Engineer: A helical glutamate, with a cluster of tyrosines nearby, marks this site on the J domain of the uncharacterized Schizosaccharomyces pombe protein C63.13.

The target sequence is: DYYAILNITPKASAEEIKYAYKKAALETHPDRVSPSARARATEQFQLVNEAYYVLSDNSRRAQYDRES

The starting nanobody is: EVQLLESGGGLVQPGGSLRLSCAASGFTFRYYFMSWVRQAPGKGPEWVSGITGYRGLTYYARSVEGRFTISRDNSKNTLYLQMNSLRAEDTAVYYCAKVRVVLGGRNPLYIDHRGQGTLVTVSS

Structure prediction before any mutation:
């Protein structure tokens, strides 16, 4: 669930999605963790990036909402 | 070192089909959004199609929707583009691209790495 990945609701505005992305990307960035945690952090960071790509565009978001 | 190696291009008649492949190495392939980008002679690059790493959601430029199919095999670290009903305007060098999400604009994708490309020529 991309909304859960960004810690927002499905009713979030475009501006709320952008803000949530910035916060989540910073928190999961692999450069901010120990080498032993870097693989997991990279996976989470890429999930955050994928969520933003899907939810940041009205058309892609609408398709996602229909199929979820 | 990130490497992307495209193959499968060639000369094909209008209405024909080709399947492009891209072998990826040097990164954890399944994590990343991947795209095909093409560049026709004398023109700028044009985004063709993309596929997400986690959900495998697919997206297409309007010019190719219904004719092209992007797919990936995460067990083989390989990205594919099936091209059907090819037209002369599809003639271009096709690049496999590892993309990065950036803030801003309506298209938040940035090409992080791309391969050398594979030439597709659609001609009678």
């Amino acid at each position: 669930d991309y909304y859960a990945i960004l810690n927002i609701t499905p009713k979030a505005s475009a501006e709320e999605i952008k803000y949530a992305y910035k916060k989540a990307a910073l928190e999961t960035h692999p450069d901010r963790v120990s080498p032993s945690a870097r693989a997991r952090a990279t996976e989470q960071f890429q999930l955050v990036n994928e969520a933003y790509y899907v939810l940041s565009d009205n058309s892609r978001r609408a398709q996602y909402d229909r199929e979820s | 070192e990130v490497q992307l190696l495209e193959s499968g291009g060639g000369l094909v008649q209008p209405g024909g089909s080709l399947r492009l492949s891209c072998a990826a190495s040097g990164f954890t392939f399944r994590y990343y959004f991947m795209s095909w980008v093409r560049q026709a002679p004398g023109k700028g690059p044009e985004w063709v199609s993309g596929i997400t790493g986690y959900r495998g959601l697919t997206y297409y430029a309007r010019s190719v929707e219904g004719r092209f199919t992007i797919s990936r095999d995460n067990s083989k670290n390989t990205l594919y583009l099936q091209m059907n009903s090819l037209r002369a305007e599809d003639t271009a060098v096709y690049y496999c691209a590892k993309v990065r999400v950036v803030l801003g604009g309506r298209n938040p994708l940035y090409i992080d790495h791309r391969g050398q490309g594979t030439l597709v020529t659609v001609s009678s």

With each chain numbered sequentially, how do they meet?

Analyst: Every structure and effect on binding here comes from computation rather than experiment. That glutamate, target Glu50, hydrogen-bonds to binder Thr52 and the backbone of Gly53, Tyr54 and Arg55, all in CDR2. The binder's Phe33, Tyr59, Pro108 and Leu109 gather around target Tyr53.

Engineer: What do Tyr54→Leu in CDR2 and Pro108→Val in CDR3 do?

Analyst: Predicted affinity falls. The original tyrosine rests against target Leu47, and the proline against target Tyr52 and Tyr53. The variant cannot be placed reliably, and neither substitution can be blamed alone.

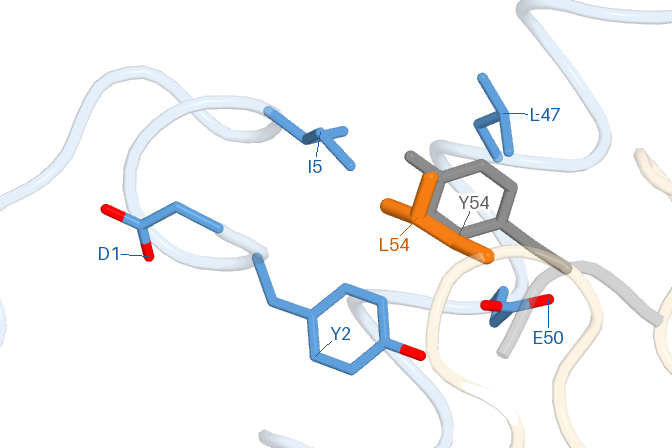
Tyr54→Leu, with the old side chain gray, the new one orange, and target residues including Leu47 and Glu50 blue. Throughout, dashed lines are the polar contacts of just the one model drawn; a bond that most other predictions lack is treated as absent in the text.

Engineer: And Thr52→His?

Analyst: It scores far below the parent sequence. Threonine both touches and hydrogen-bonds to target Glu50. A ring may be too bulky there, though its position is uncertain.

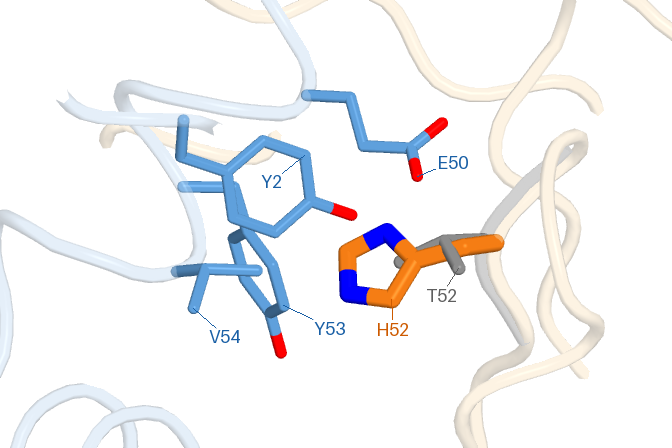
Thr52→His laid onto the parent pose, near target Glu50 and Val54.

Engineer: What about Tyr54→Gly with Val101→Arg in CDR3?

Analyst: Predicted affinity is about level, so the parent sequence stays. Glycine loses target Leu47 but keeps the backbone bond to Glu50. Valine lies against target Asn49 and Tyr52, whereas arginine only grazes Phe45 and Asn49. Binder Leu103 loses its packing, while the neighbouring backbone gains bonds to target Tyr21, Gln46 and Asn49, so gains may offset losses.

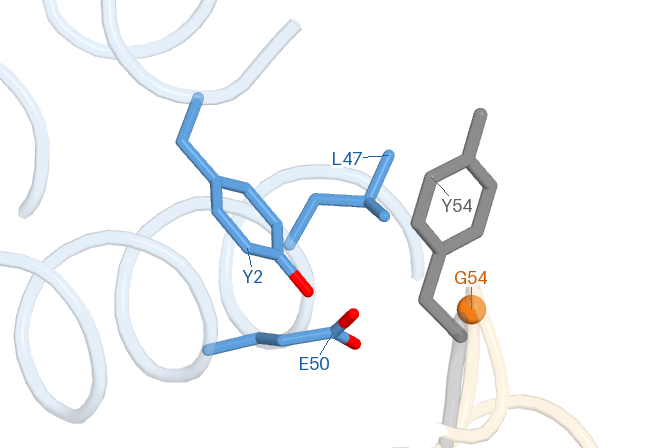
Tyr54→Gly beside target Tyr2, Leu47 and Glu50.

Engineer: How does Thr52→Lys with Tyr59→Asp fare?

Analyst: This CDR2 pair scores below the parent sequence, with no dependable pose. Lysine could in principle pair with target Glu50, but the trial removes both threonine's hydrogen bond and the ring lying against target Tyr53 and Arg60.

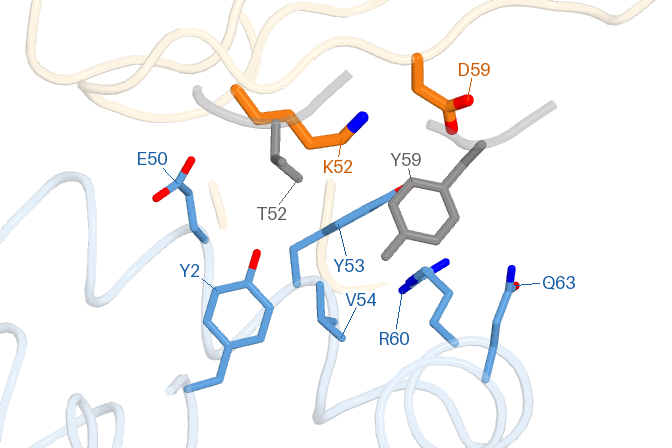
Thr52→Lys and Tyr59→Asp with target Glu50, Tyr53 and Arg60.

Engineer: Tyr32→His in CDR1, together with Tyr54→Thr?

Analyst: Predicted affinity falls sharply. The two tyrosines cover target Gln46 and Leu47, respectively. Smaller side chains may cover that helix less well, but their contacts are unresolved.

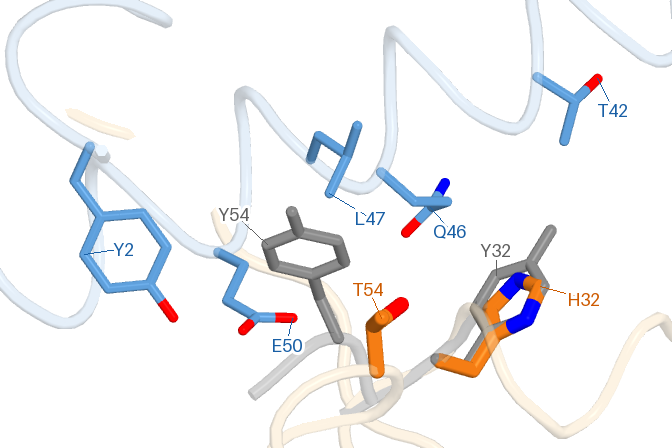
Tyr54→Thr and Tyr32→His laid onto the parent pose, near target Gln46 and Leu47.

Engineer: What does Phe33→Tyr do in CDR1?

Analyst: It scores below the parent sequence. Phenylalanine meets the ring of target Tyr53. The added hydroxyl may lack room or a partner, though no trustworthy pose shows this.

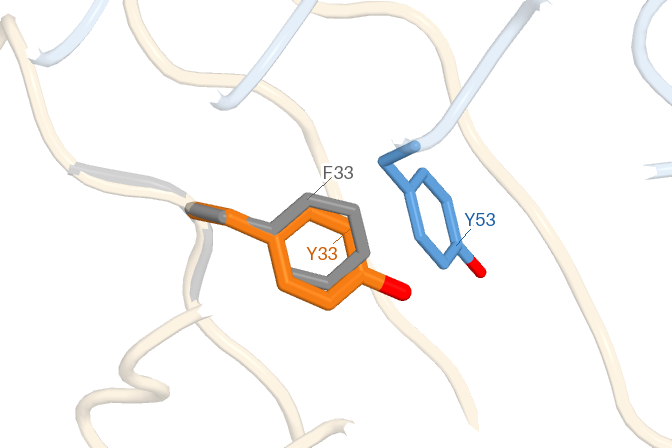
Phe33→Tyr laid onto the parent pose, beside target Tyr53.

Engineer: And Tyr32→Glu with Phe33→Trp?

Analyst: Predicted affinity falls a long way, and the binder's placement is uncertain. An acid replaces the ring on target Gln46, along an already acidic helix, and a larger ring replaces the one on target Tyr53. Repulsion or crowding could contribute.

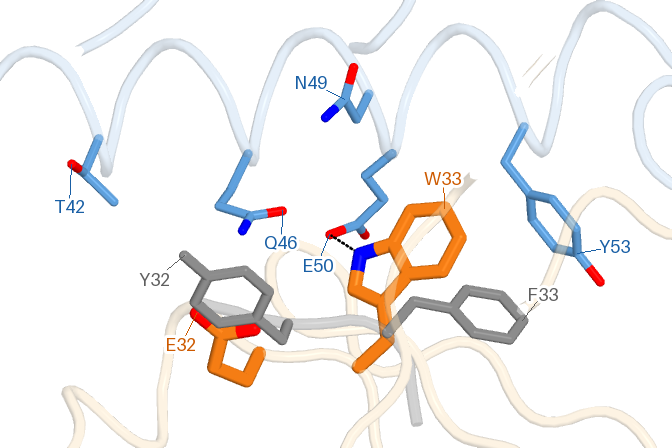
Phe33→Trp and Tyr32→Glu with target Gln46, Glu50 and Tyr53.

Engineer: What happens with Thr52→Pro?

Analyst: The variant scores far below the parent sequence. Its contacts are unclear, but proline has no hydroxyl for target Glu50 and may distort the adjoining backbone that also holds this glutamate.

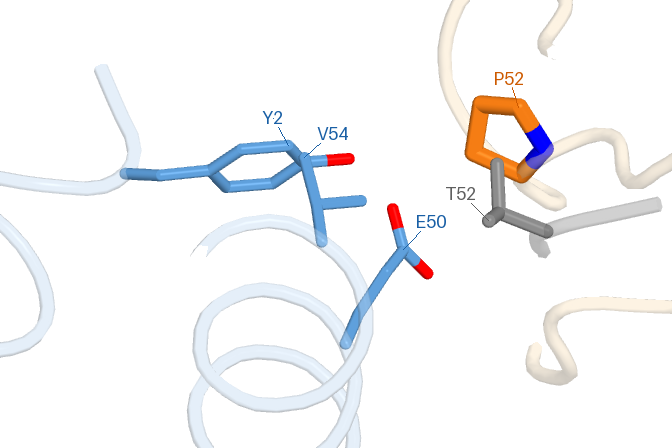
Thr52→Pro near target Tyr2, Glu50 and Val54.

Engineer: Thr52→Asn?

Analyst: Predicted affinity falls, and no clear arrangement emerges. Asparagine can donate hydrogen bonds, so threonine's fit against target Glu50 probably depends on shape too.

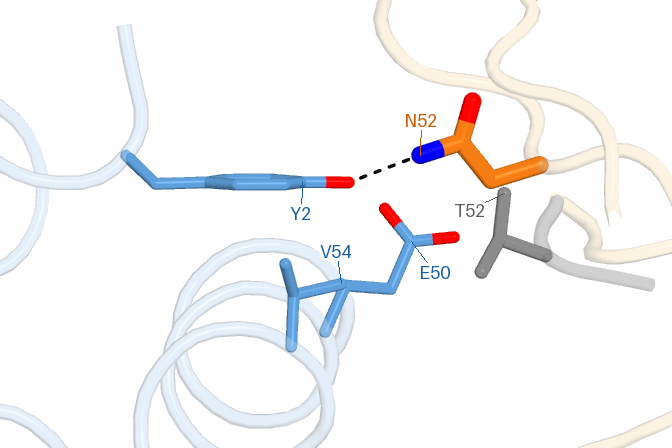
Thr52→Asn near target Tyr2, Glu50 and Val54.

Engineer: How about Thr52→Arg?

Analyst: That scores far below the parent sequence, again without a reliable pose. A charge opposite to target Glu50 is not enough. Together, these replacements suggest a snug position suited to threonine.

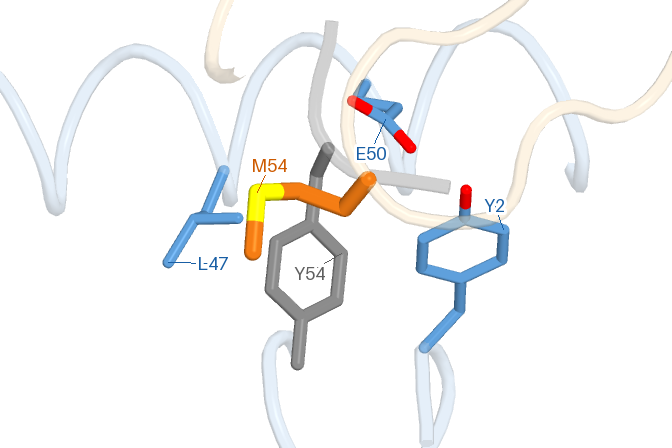
Tyr54→Met, part of a separate trial, near target Tyr2, Leu47 and Glu50.

Engineer: Take the trial that comes just before that arginine: what do Tyr54→Met and Pro108→His do?

Analyst: Predicted affinity falls, leaving the starting design as the parent sequence. Flexible methionine replaces the ring on target Leu47, and histidine replaces the rigid proline against target Tyr52 and Tyr53. Either could loosen the fit, but the new contacts are unknown.

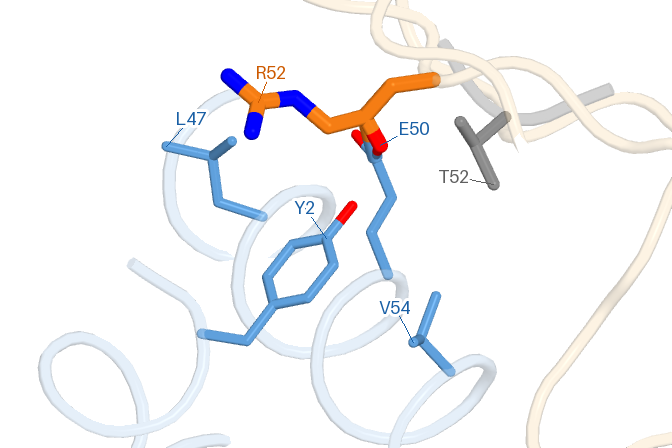
Thr52→Arg near target Tyr2, Leu47, Glu50 and Val54.

Engineer: What about Val101→Ile and Gly104→Met in CDR3?

Analyst: Predicted affinity rises, and both enter the parent sequence. Where valine touches target Asn49 and Tyr52, isoleucine reaches Asn49, Glu50 and Tyr53, with backbone bonds to Gln46 and Asn49. Position 104 makes no lasting contact either way. Elsewhere, binder Thr28 gains a bond to target Glu43, binder Thr52 switches its bond from target Glu50 to Tyr2, and binder Tyr54 meets target Asp1, while binder Tyr31 leaves target Thr42 and Gln46. The interface seems to resettle, and neither substitution earns the credit alone.

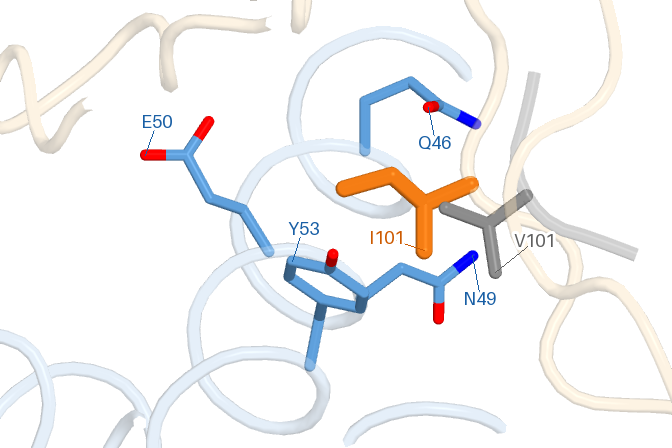
Val101→Ile, with the old binder laid onto the new pose, near target Gln46, Asn49, Glu50 and Tyr53.

Engineer: Leu57→Asn in CDR2, with Ile101→Arg?

Analyst: The pair scores far below the new parent sequence. Leucine now lies against target Val54 and Tyr64, and isoleucine against the central helix. Polar replacements plausibly spoil this packing, although the variant's pose is unsettled.

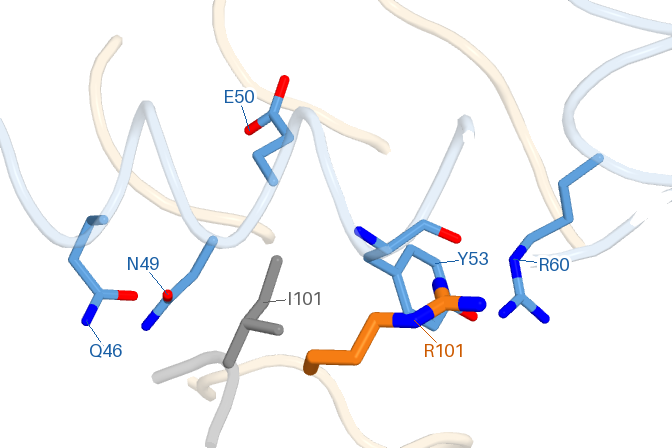
Ile101→Arg laid onto the parent pose, near target Asn49, Glu50 and Tyr53.

Engineer: What does Arg100→Tyr do in CDR3?

Analyst: It scores above the parent sequence and is carried forward. Arginine only brushes target Gln46, while tyrosine settles against Thr42, Phe45 and Gln46. A flat ring probably suits this partly nonpolar patch better than a flexible, charged chain.

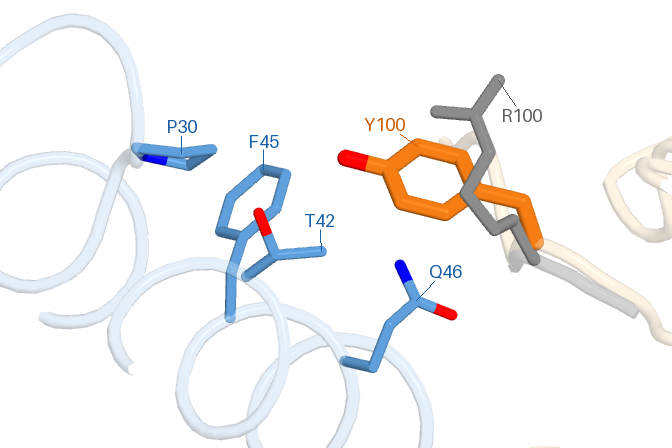
Arg100→Tyr with target Thr42, Phe45 and Gln46.

Engineer: And Arg55→Lys in CDR2?

Analyst: Predicted affinity is essentially unchanged, and arginine stays. Both residues contact target Tyr2 and Tyr64. Only arginine hydrogen-bonds to Tyr64, which suggests that bond adds little.

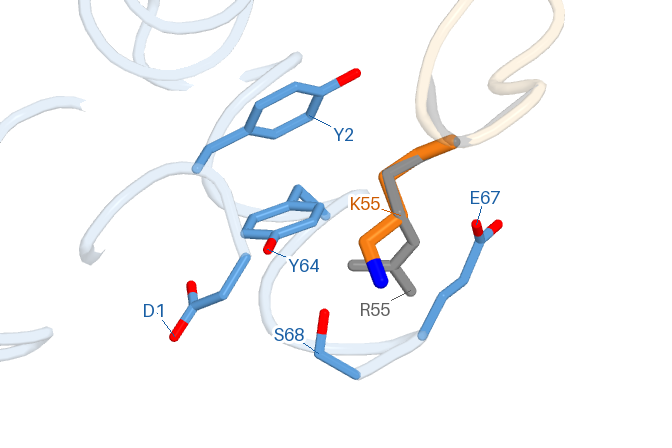
Arg55→Lys beside target Tyr2 and Tyr64.

Engineer: How does Leu103→Tyr in CDR3 fare?

Analyst: Predicted affinity rises greatly, and the substitution is kept. Leucine touches target Tyr21, Asn49 and Tyr52. Tyrosine retains both aromatic neighbours and adds a hydrogen bond to the backbone of target Tyr53, probably anchoring the packing with a polar link.

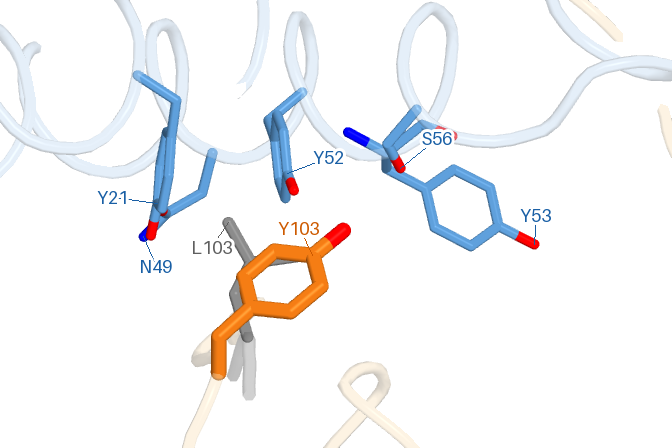
Leu103→Tyr among target Tyr21, Tyr52 and Tyr53.

Engineer: What about Tyr100→Arg in this background?

Analyst: It scores far below the parent sequence. Packing against target Phe45 and Gln46 shrinks to a glancing touch on Gln46, and binder Ile101 regaining target Tyr53 does not compensate. The ring appears valuable in both backgrounds.

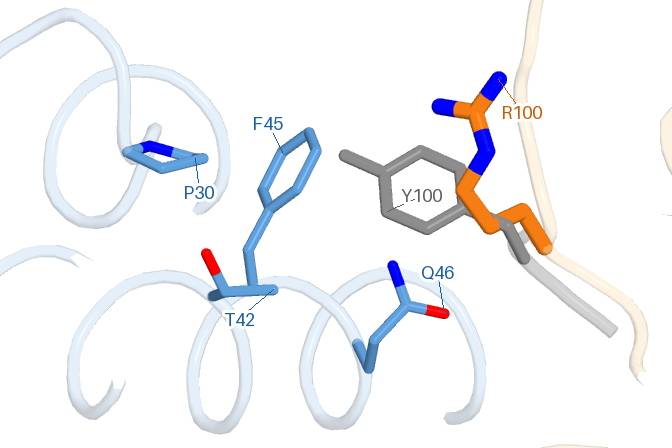
Tyr100→Arg with target Phe45 and Gln46.

Engineer: And Gly53→Lys in CDR2?

Analyst: Predicted affinity falls steeply. Lysine keeps the backbone bond to target Glu50 and adds packing on Leu47 and Glu50, while binder Phe33 and Tyr54 also gain contacts. However, binder Thr28 and Thr52 lose their bonds to target Glu43 and Tyr2, and binder Tyr32 leaves target Gln46. Making room for a side chain may shift the binder.

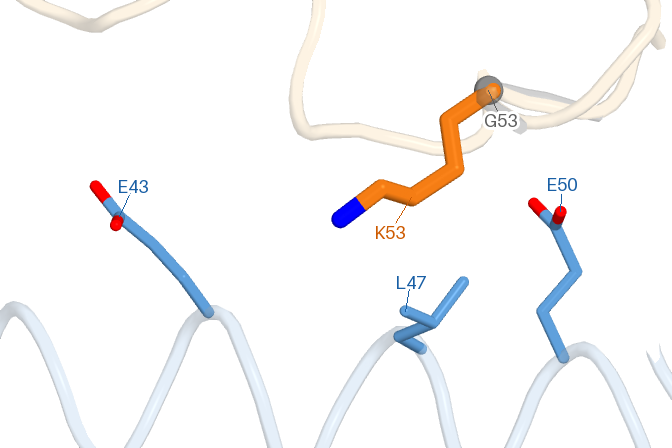
Gly53→Lys near target Glu43, Leu47 and Glu50.

Engineer: Which design is best overall?

Analyst: The one carrying Arg100→Tyr, Val101→Ile, Leu103→Tyr and Gly104→Met. It scores far above the start, with a confidently predicted interface.

Its sequence is: EVQLLESGGGLVQPGGSLRLSCAASGFTFRYYFMSWVRQAPGKGPEWVSGITGYRGLTYYARSVEGRFTISRDNSKNTLYLQMNSLRAEDTAVYYCAKVYIVYMGRNPLYIDHRGQGTLVTVSS

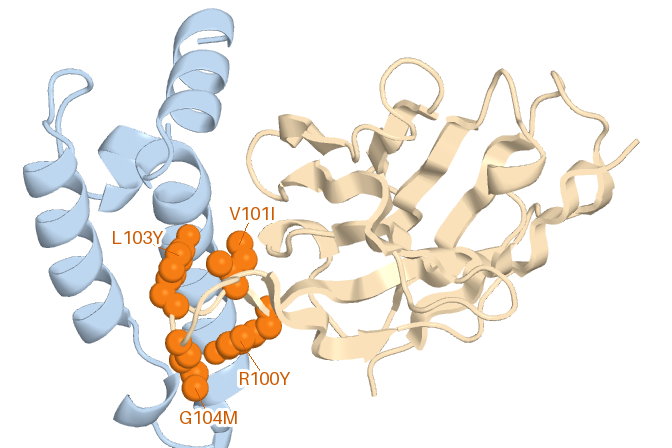
The final complex, with the target pale blue, the binder pale orange, and side chains that differ from the start as orange spheres.

Engineer: What does this target want from a binder?

Analyst: The predictions favor tyrosines in CDR3: one at 100 against target Phe45 and Gln46, and one at 103 against target Tyr21 and Tyr52, bonding to the nearby backbone. They also favor nonpolar Ile101 on the central helix, though it is only tested alongside Met104.

Around target Glu50, they favor compact binder Thr52 and Gly53, with the CDR2 backbone supplying hydrogen bonds, while position 55 accepts arginine or lysine. Binder Phe33 is best kept against target Tyr53. The case for binder Tyr32, Tyr54, Leu57, Tyr59 and Pro108 is less certain, resting on paired substitutions. The predictions argue against a hydroxyl on the ring at 33, proline or larger residues at 52, and long positive side chains at 52 or 53, despite the glutamate beside them.